# Designing a minibinder against an N-acetylglutamate synthase

The chemical problem at this site was to cover exposed hydrophobic side chains on two helices while accommodating the charged and polar groups around them. Burying nonpolar surface is generally favorable, but burying a polar group without a partner carries a cost.

The target was a GNAT-family N-acetylglutamate synthase from Thermoactinomycetaceae, possibly a single domain of it. All structures and effects on binding were computational judgments from a predicted interface, and none was measured.

Target sequence: MYSVRQANTKDRETIVRLLRQASVSDWGVECHPENFLMVDDCRSHQSVGTVGLEVYGTKGVLRSFVLEKRFRNAKSILELIGVILSHVQRSSLQEIYLITGINPDIFQVFGFEPLDWESLPEEIRSSAQNRNVGPQEGIPMIYRCGNNSSTKIEWDSKKV

Starting binder sequence: MDREIARQRRLIEELRRAGFSSEALYFFEQRLLRAVERSRGDPRVFRREARNLESVIRMLRNQ

Folding the sequences together gives this model.
């Protein structure tokens, strides 16, 4: 069982270690650790992964999702994406973006949908370009928060 | 259409028995409900809309 929390200054060393083990830049961790989420194992209280969440008003960007090596399998990745989204969905954000270089089906099954590079909000596109991330490096995707429509869509098991 | 929905429900139940949390299962179930809604009773549309869930399940079975 896993929990998600916003990182604080005490998490800097752990975040840097996780990012470096995955060969991901640790830029921004020293100055803004609060822009990261920590994923903790509830039983051991050890952090098993981290993801960056950059906030632009009501929009968020997930990036730099890294896990401890023993959790880099499909089941754990899917489980942790679900836990992260459950956490983020409780925030004030209306839209969550990411740019994926891996199989987009992993994110589409959670409700992300692809969008054109030109459709990224300007601040998000500029941030990605400053990190040398463009259309050739990944597919932009959007998740729209605030799923109140689900209260009107009941699963009718009697019709199966 | 009903057989196709039932098949997807069985796949989600397989994931539940494999120990996925309620947090992750919520999204898989929402994806299925969305596929039902978008299909509007057309099984071809449903199969297209449900393809992402099947792709993920195949990925899990191959590990």
């Amino acid at each position: 069982m896993y929990s998600v929390r916003q990182a604080n200054t005490k998490d800097r060393e752990t975040i840097v270690r996780l990012l470096r083990q995955a060969s991901v830049s640790d830029w921004g961790v020293e100055c803004h650790p609060e822009n990261f989420l920590m994923v903790d194992d509830c039983r051991s209280h050890q952090s098993v992964g981290t993801v960056g969440l950059e906030v632009y008003g009501t929009k968020g960007v997930l990036r730099s999702f890294v896990l401890e090596k023993r959790f880099r399998n499909a089941k754990s990745i899917l489980e942790l994406i679900g836990v992260i989204l459950s956490h983020v969905q409780r925030s004030s954000l209306q839209e969550i973006y990411l740019i994926t270089g891996i199989n987009p089906d992993i994110f589409q099954v959670f409700g992300f949908e692809p969008l054109d590079w030109e459709s990224l909000p300007e601040e998000i596109r500029s941030s990605a370009q400053n990190r040398n991330v463009g259309p050739q490096e990944g597919i932009p995707m959007i998740y729209r928060c605030g799923n109140n429509s689900s209260t009107k869509i009941e699963w009718d098991s009697k019709k199966v | 259409m009903d057989r196709e929905i039932a098949r997807q429900r069985r796949l989600i139940e397989e994931l539940r028995r494999a120990g996925f949390s309620s947090e992750a299962l919520y999204f898989f179930e929402q994806r299925l409900l969305r596929a039902v809604e978008r299909s509007r009773g057309d099984p071809r549309v449903f199969r297209r809309e449900a393809r992402n869930l099947e792709s993920v399940i195949r990925m899990l079975r191959n590990q």

The binder had 63 residues in three helices. Its Phe20 and Ser21 lay in the loop before helix 2, beside the target's Glu79. Helix 2 presented Phe27 and Phe28 to the target, the former across Gly82, and helix 3 ran past the target's Asp105, Val109 and Leu78. Each round made one or two substitutions in the incumbent, the best binder so far, and was compared with it.

## Round 1: phenylalanine 20 to tyrosine, serine 55 to arginine

Changing phenylalanine 20 to tyrosine and serine 55 to arginine greatly reduced predicted binding. Phe20 had rested on the target's Lys75, Leu78 and Glu79, whereas the more polar tyrosine lost Leu78. In helix 3, Arg55 replaced serine's hydrogen bond to the target's Asp105 with a salt bridge, while the binder's Asn52 lost its hydrogen bond to Gln108. The new charge pair did not rescue the variant, and the starting design stayed.

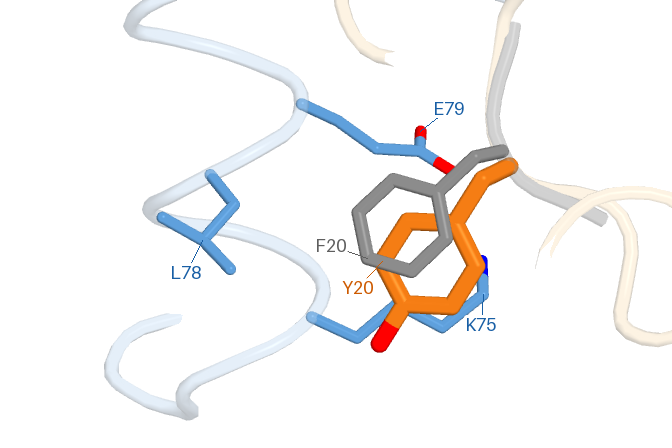
Phenylalanine 20 to tyrosine, with the old side chain in gray, the new one in orange, and the target's Lys75, Leu78 and Glu79 in blue. In every panel, a dashed line is a polar contact in that particular model; the text counts only contacts that most of the models share.

## Round 2: leucine 53 to tyrosine, glutamine 63 to tyrosine

Tyrosines in place of leucine 53 and glutamine 63 were strongly disfavored by the calculation. Leu53 in helix 3 had touched the target's Val109, and the terminal Gln63 had met Asn73 and Ala74. The variant could not be placed reliably on the target, so crowding by either ring was only a possible explanation.

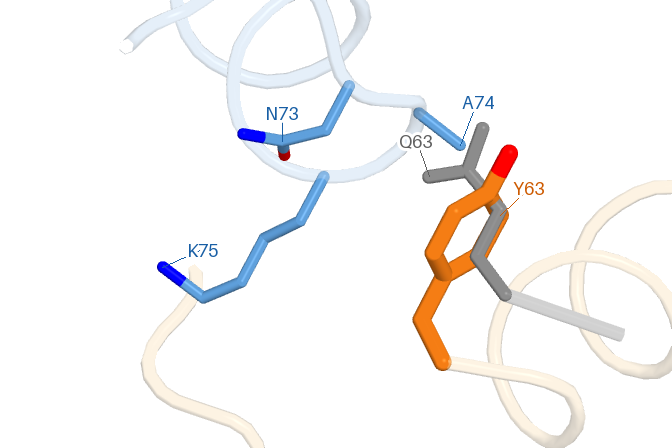
Glutamine 63 to tyrosine, with the target's Asn73, Ala74 and Lys75.

## Round 3: phenylalanine 28 to tyrosine

Substituting tyrosine for phenylalanine 28 reduced predicted binding. The original ring had contacted the target's Val109 and Phe110, but tyrosine kept only Phe110. The binder shifted, gaining hydrogen bonds elsewhere while losing the salt bridge from its Arg38 to the target's Glu113. Since only a hydroxyl had been added, this hydrophobic patch probably accommodated a polar tip poorly.

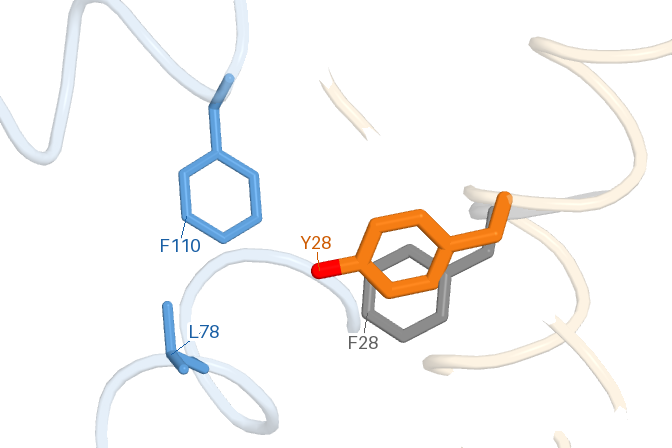
Phenylalanine 28 to tyrosine, with the old binder laid onto the new pose and the target's Leu78 and Phe110 drawn.

## Round 4: alanine 24 to lysine

With alanine 24 changed to lysine, predicted binding fell sharply. This helix 2 alanine had only grazed the target's Leu78, Glu79 and Gly82, and the variant had no dependable placement. Lysine might have paired with Glu79, but the result suggested too little room for a long, charged side chain.

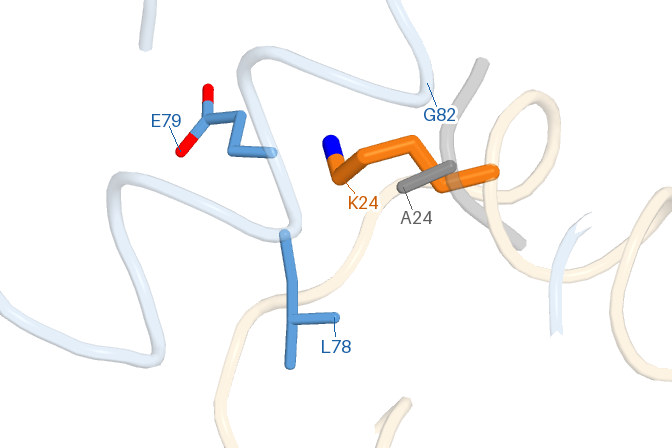
Alanine 24 to lysine, with the target's Leu78, Glu79 and Gly82.

## Round 5: phenylalanine 27 to alanine

The calculation heavily disfavored phenylalanine 27 to alanine. The ring had spanned the target's Gly82, Leu85, Ser86, Phe110 and Tyr143, and without it the model found no convincing arrangement of the complex. Glycine leaves a hollow on a helix surface, which a ring can cover and a methyl group cannot. Phe27 therefore appeared to be an anchor.

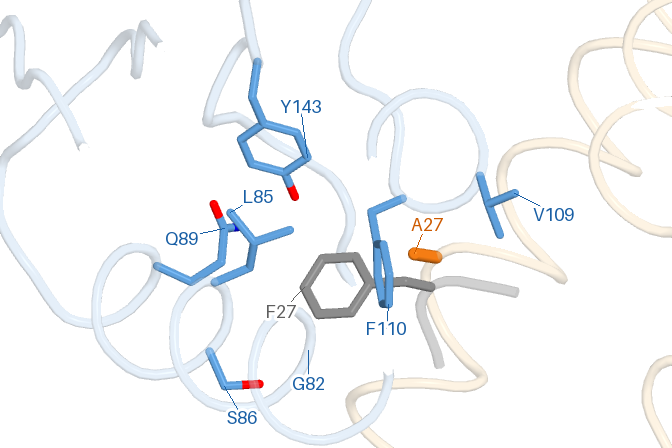
Phenylalanine 27 to alanine, with target residues including Gly82, Leu85, Phe110 and Tyr143.

## Round 6: serine 21 to isoleucine, leucine 32 to asparagine

Serine 21 to isoleucine, together with leucine 32 to asparagine, left predicted binding much reduced. Ser21 had hydrogen-bonded to the target's Glu79 through both backbone and side chain, while Leu32 in helix 2 had no consistent target contact. The variant's position was uncertain. Isoleucine lacked serine's hydroxyl, but asparagine, a poor helix former, could also have unsettled the binder itself.

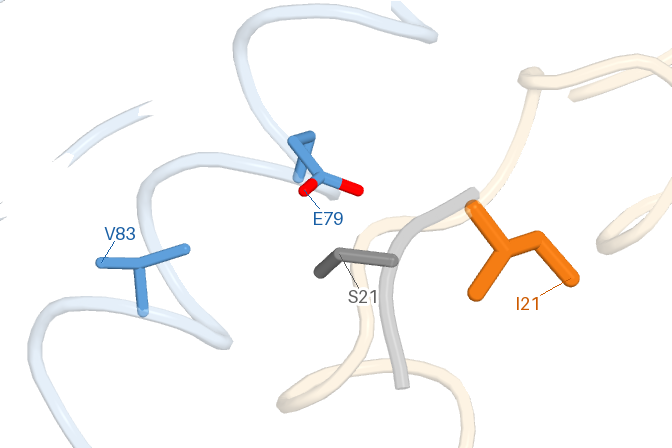
Serine 21 to isoleucine, with the variant laid onto the earlier design's pose and the target's Glu79 and Val83 drawn.

## Round 7: alanine 24 to serine, glutamate 37 to aspartate

The pairing of alanine 24 to serine with glutamate 37 to aspartate was strongly disfavored. Ser24 settled against the target's Glu79, Gly82 and Val83, while position 37 in helix 2 still made no lasting contact. The binder moved, and its Phe27 and Phe28 lost the target's Ser86 and Val109, respectively. Both new residues favor helices less than those they replaced, which may have contributed. The starting design remained the incumbent.

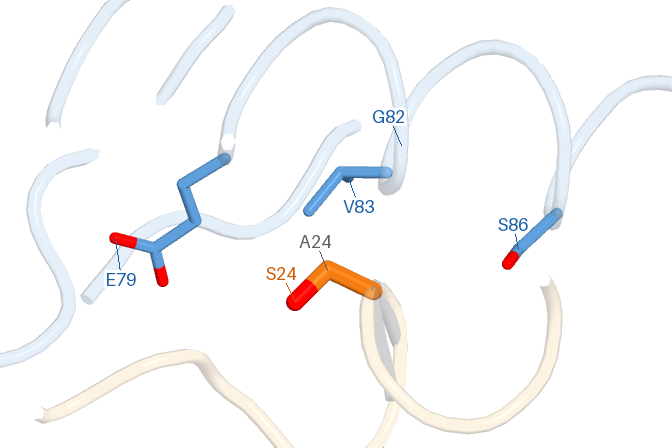
Alanine 24 to serine, with the old binder laid onto the new pose and the target's Glu79, Gly82, Val83 and Ser86 drawn.

## Round 8: glutamate 23 to leucine, alanine 24 to valine

Changing glutamate 23 to leucine and alanine 24 to valine improved predicted binding. Leu23, in helix 2, kept glutamate's contacts with the target's Val83 and Ser86 and added Gly82, while Val24 leaned on Glu79. As the pose shifted, the binder's Val56 gained the target's Asp105 and Ile106, although Phe27 and Phe28 gave up some contacts.

Removing a charge beside the target's Val83 and filling a small gap were both plausible benefits, but their effects could not be separated. This variant became the incumbent.

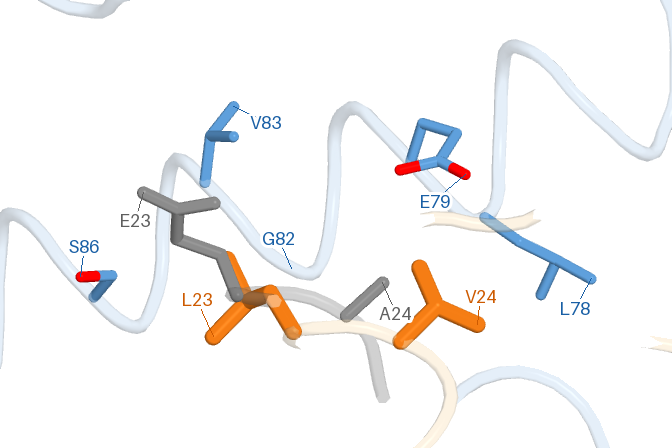
Glutamate 23 to leucine and alanine 24 to valine, with the target's Leu78, Glu79, Gly82, Val83 and Ser86.

## Round 9: leucine 23 to isoleucine, asparagine 52 to proline

Leucine 23 to isoleucine, combined with asparagine 52 to proline, was favored by the calculation. Ile23 retained the target's Gly82 and Val83 but released Ser86. In helix 3, Pro52 touched the target's Asp105, Gln108 and Val109, just as asparagine had in the incumbent.

Elsewhere in the binder, Phe27 regained Ser86, Phe28 regained Phe110, and Arg31 formed a salt bridge with Glu113, while Val56 lost its recent gains. Better seating of the rings may have outweighed proline's usual cost to a helix. Both substitutions were carried forward.

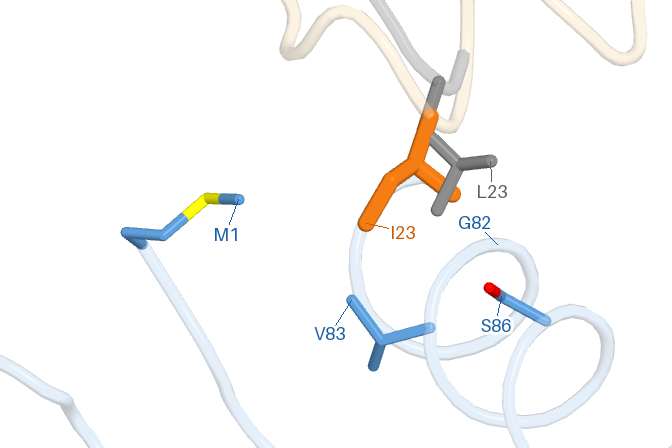
Leucine 23 to isoleucine, with the target's Met1, Gly82, Val83 and Ser86.

## Round 10: phenylalanine 28 to tyrosine, arginine 34 to methionine

Predicted binding dropped steeply with phenylalanine 28 to tyrosine and arginine 34 to methionine. Phe28 had covered the target's Val109 and Phe110, and Arg34 in helix 2 had merely brushed Gly111 and Glu113. No trustworthy binding geometry emerged. The loss agreed with round 3, though removing a positive charge near Glu113 may have added to it.

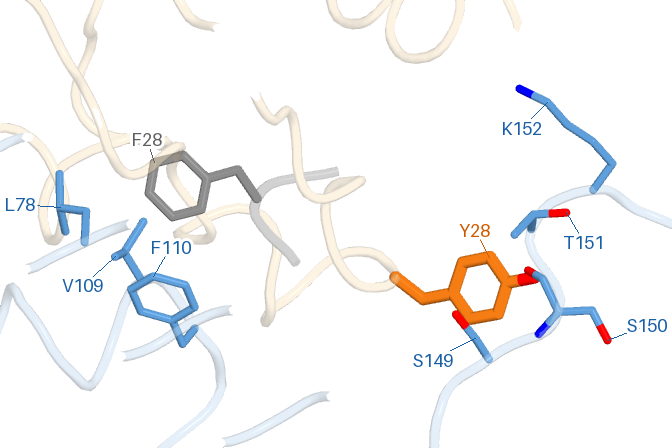
Phenylalanine 28 to tyrosine, with the variant laid onto the earlier design's pose and target residues including Leu78, Val109 and Phe110 drawn.

## Round 11: phenylalanine 27 to arginine, proline 52 to leucine

The variant with phenylalanine 27 to arginine and proline 52 to leucine was heavily disfavored. Arg27 hydrogen-bonded to the target's Gln89 and Tyr143 and still touched Phe110, but abandoned Gly82, Leu85 and Ser86. Leu52 kept proline's partners, and the binder's Arg38 lost its salt bridge. Position 27 was the likelier cause, with polar bonds apparently a poor exchange for hydrophobic coverage.

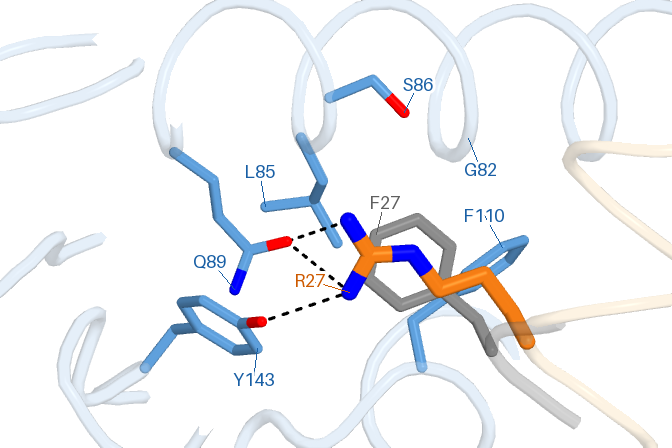
Phenylalanine 27 to arginine, with target residues including Gly82, Leu85, Gln89, Phe110 and Tyr143.

## Round 12: serine 21 to aspartate, phenylalanine 27 to tryptophan

Serine 21 to aspartate and phenylalanine 27 to tryptophan together caused a large reduction in predicted binding. Asp21 lost both kinds of hydrogen bond to the target's Glu79 and set a like charge against it. Trp27 kept most of the old ring's contacts, reached the target's Asn148 and hydrogen-bonded to the backbone of Gly82. Charge repulsion offered the simpler explanation, but tryptophan was never tested alone.

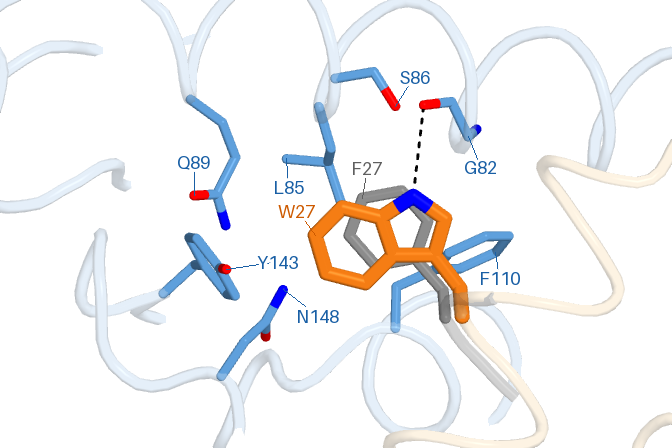
Phenylalanine 27 to tryptophan, with target residues including Gly82, Leu85, Phe110, Tyr143 and Asn148.

## Round 13: arginine 31 to histidine

Replacing arginine 31 with histidine improved predicted binding. This helix 2 position kept its contact with the target's Val109 but lost the salt bridge to Glu113. Elsewhere, the binder's Phe20 gained Glu79 and Ser55 gained a hydrogen bond to Asn103, while Arg51 lost a salt bridge to Asp105. A compact, mostly neutral ring may have suited Val109 better, although the contacts did not clearly explain the gain. His31 entered the incumbent.

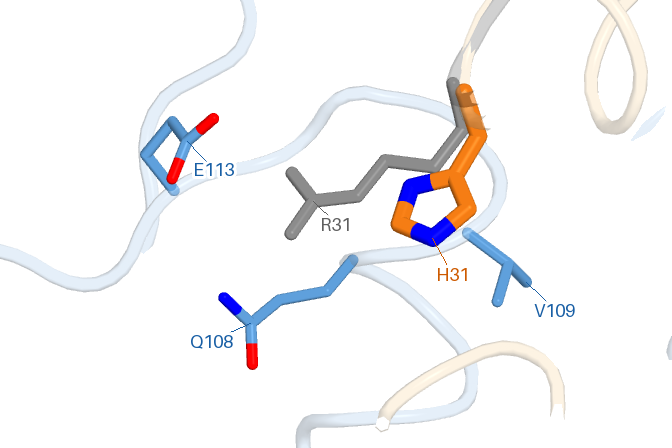
Arginine 31 to histidine, with the target's Gln108, Val109 and Glu113.

## Round 14: serine 21 to tyrosine, serine 55 to isoleucine

The calculation disfavored serine 21 to tyrosine paired with serine 55 to isoleucine. Tyr21 spread over the target's Met1, Tyr2, Glu79 and Val83 and bonded to the Met1 backbone, but lost the hydrogen bonds to Glu79. Ile55 still touched the target's Asp105, yet could not reproduce serine's bonds to it and Asn103. The added surface apparently did not repay the lost polar pairings.

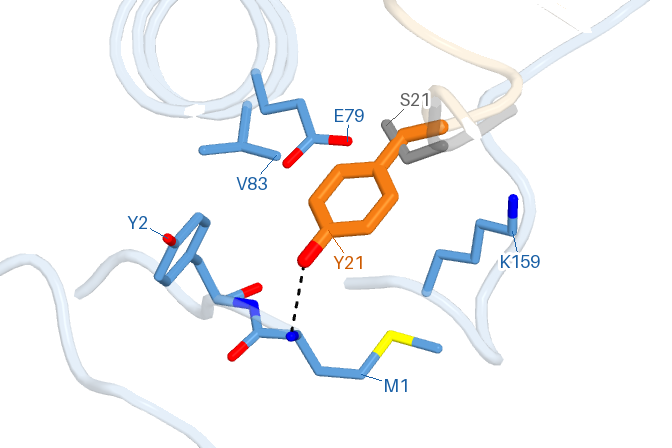
Serine 21 to tyrosine, with the target's Met1, Tyr2, Glu79, Val83 and Lys159.

## Round 15: phenylalanine 28 to arginine, methionine 59 to tryptophan

With phenylalanine 28 changed to arginine and methionine 59 to tryptophan, predicted binding was greatly reduced. Arg28 held the target's Val109 but lost Phe110. In helix 3, Trp59 added the target's Ile77 and Leu78 to methionine's partners, Ala74 and Ile106. A charge on the hydrophobic patch was a likely liability, though the bulkier tryptophan could have shared the blame.

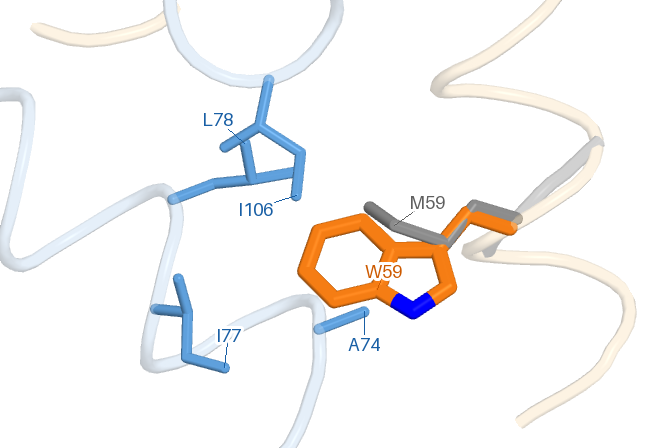
Methionine 59 to tryptophan, with the target's Ala74, Ile77, Leu78 and Ile106.

## Round 16: leucine 33 to tryptophan

Leucine 33 to tryptophan left predicted binding essentially unchanged. This helix 2 position had touched the target's Trp155 in the starting design, but now neither side chain made a persistent contact. The larger ring presumably had nothing to bury against, and the incumbent was retained.

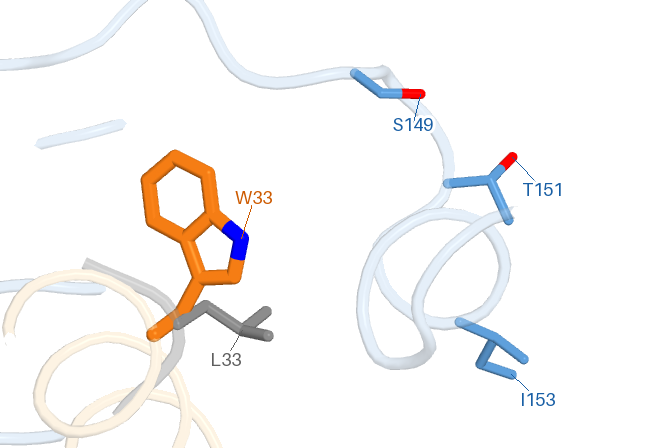
Leucine 33 to tryptophan, with the target's Ser149, Thr151 and Ile153.

## The final design

The best design came from round 13 and carried glutamate 23 to isoleucine, alanine 24 to valine, arginine 31 to histidine and asparagine 52 to proline. Its predicted binding was greatly improved over the start, and its interface was modelled with confidence.

Final binder sequence: MDREIARQRRLIEELRRAGFSSIVLYFFEQHLLRAVERSRGDPRVFRREARPLESVIRMLRNQ

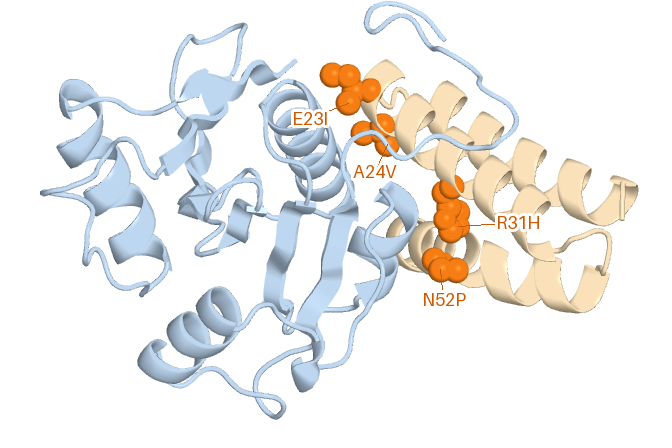
The whole final complex, with the target in pale blue, the binder in pale orange, and side chains that differ from the start as orange spheres.

## What this target wants from a binder

The predictions favored a hydrophobic center built on the binder's Phe27, over the target's Gly82, Leu85 and Phe110, and Phe28, over Val109 and Phe110. Beside them, they favored an aliphatic residue at binder position 23, valine at 24, histidine at 31 and proline at 52, although only the histidine's benefit was isolated. The binder's Phe20, Val56, Met59 and Leu60 extended the modelled coverage across the target's Ala74, Leu78 and Ile106.

At the rim, the favored designs kept small hydrogen-bonding side chains, with the binder's Ser21 facing the target's Glu79 and Ser55 facing Asn103 and Asp105. Every variant replacing either serine was disfavored, though each carried a second substitution. The binder's Arg38 also kept its salt bridge to Glu113.

The calculations argued against removing the ring at binder position 27, adding polarity at 28, or placing lysine at 24, and less directly against an acid facing the target's Glu79. Extra bulk, hydrogen bonds and salt bridges did not reliably improve predicted binding when they came at the expense of the central rings or the serine pairings.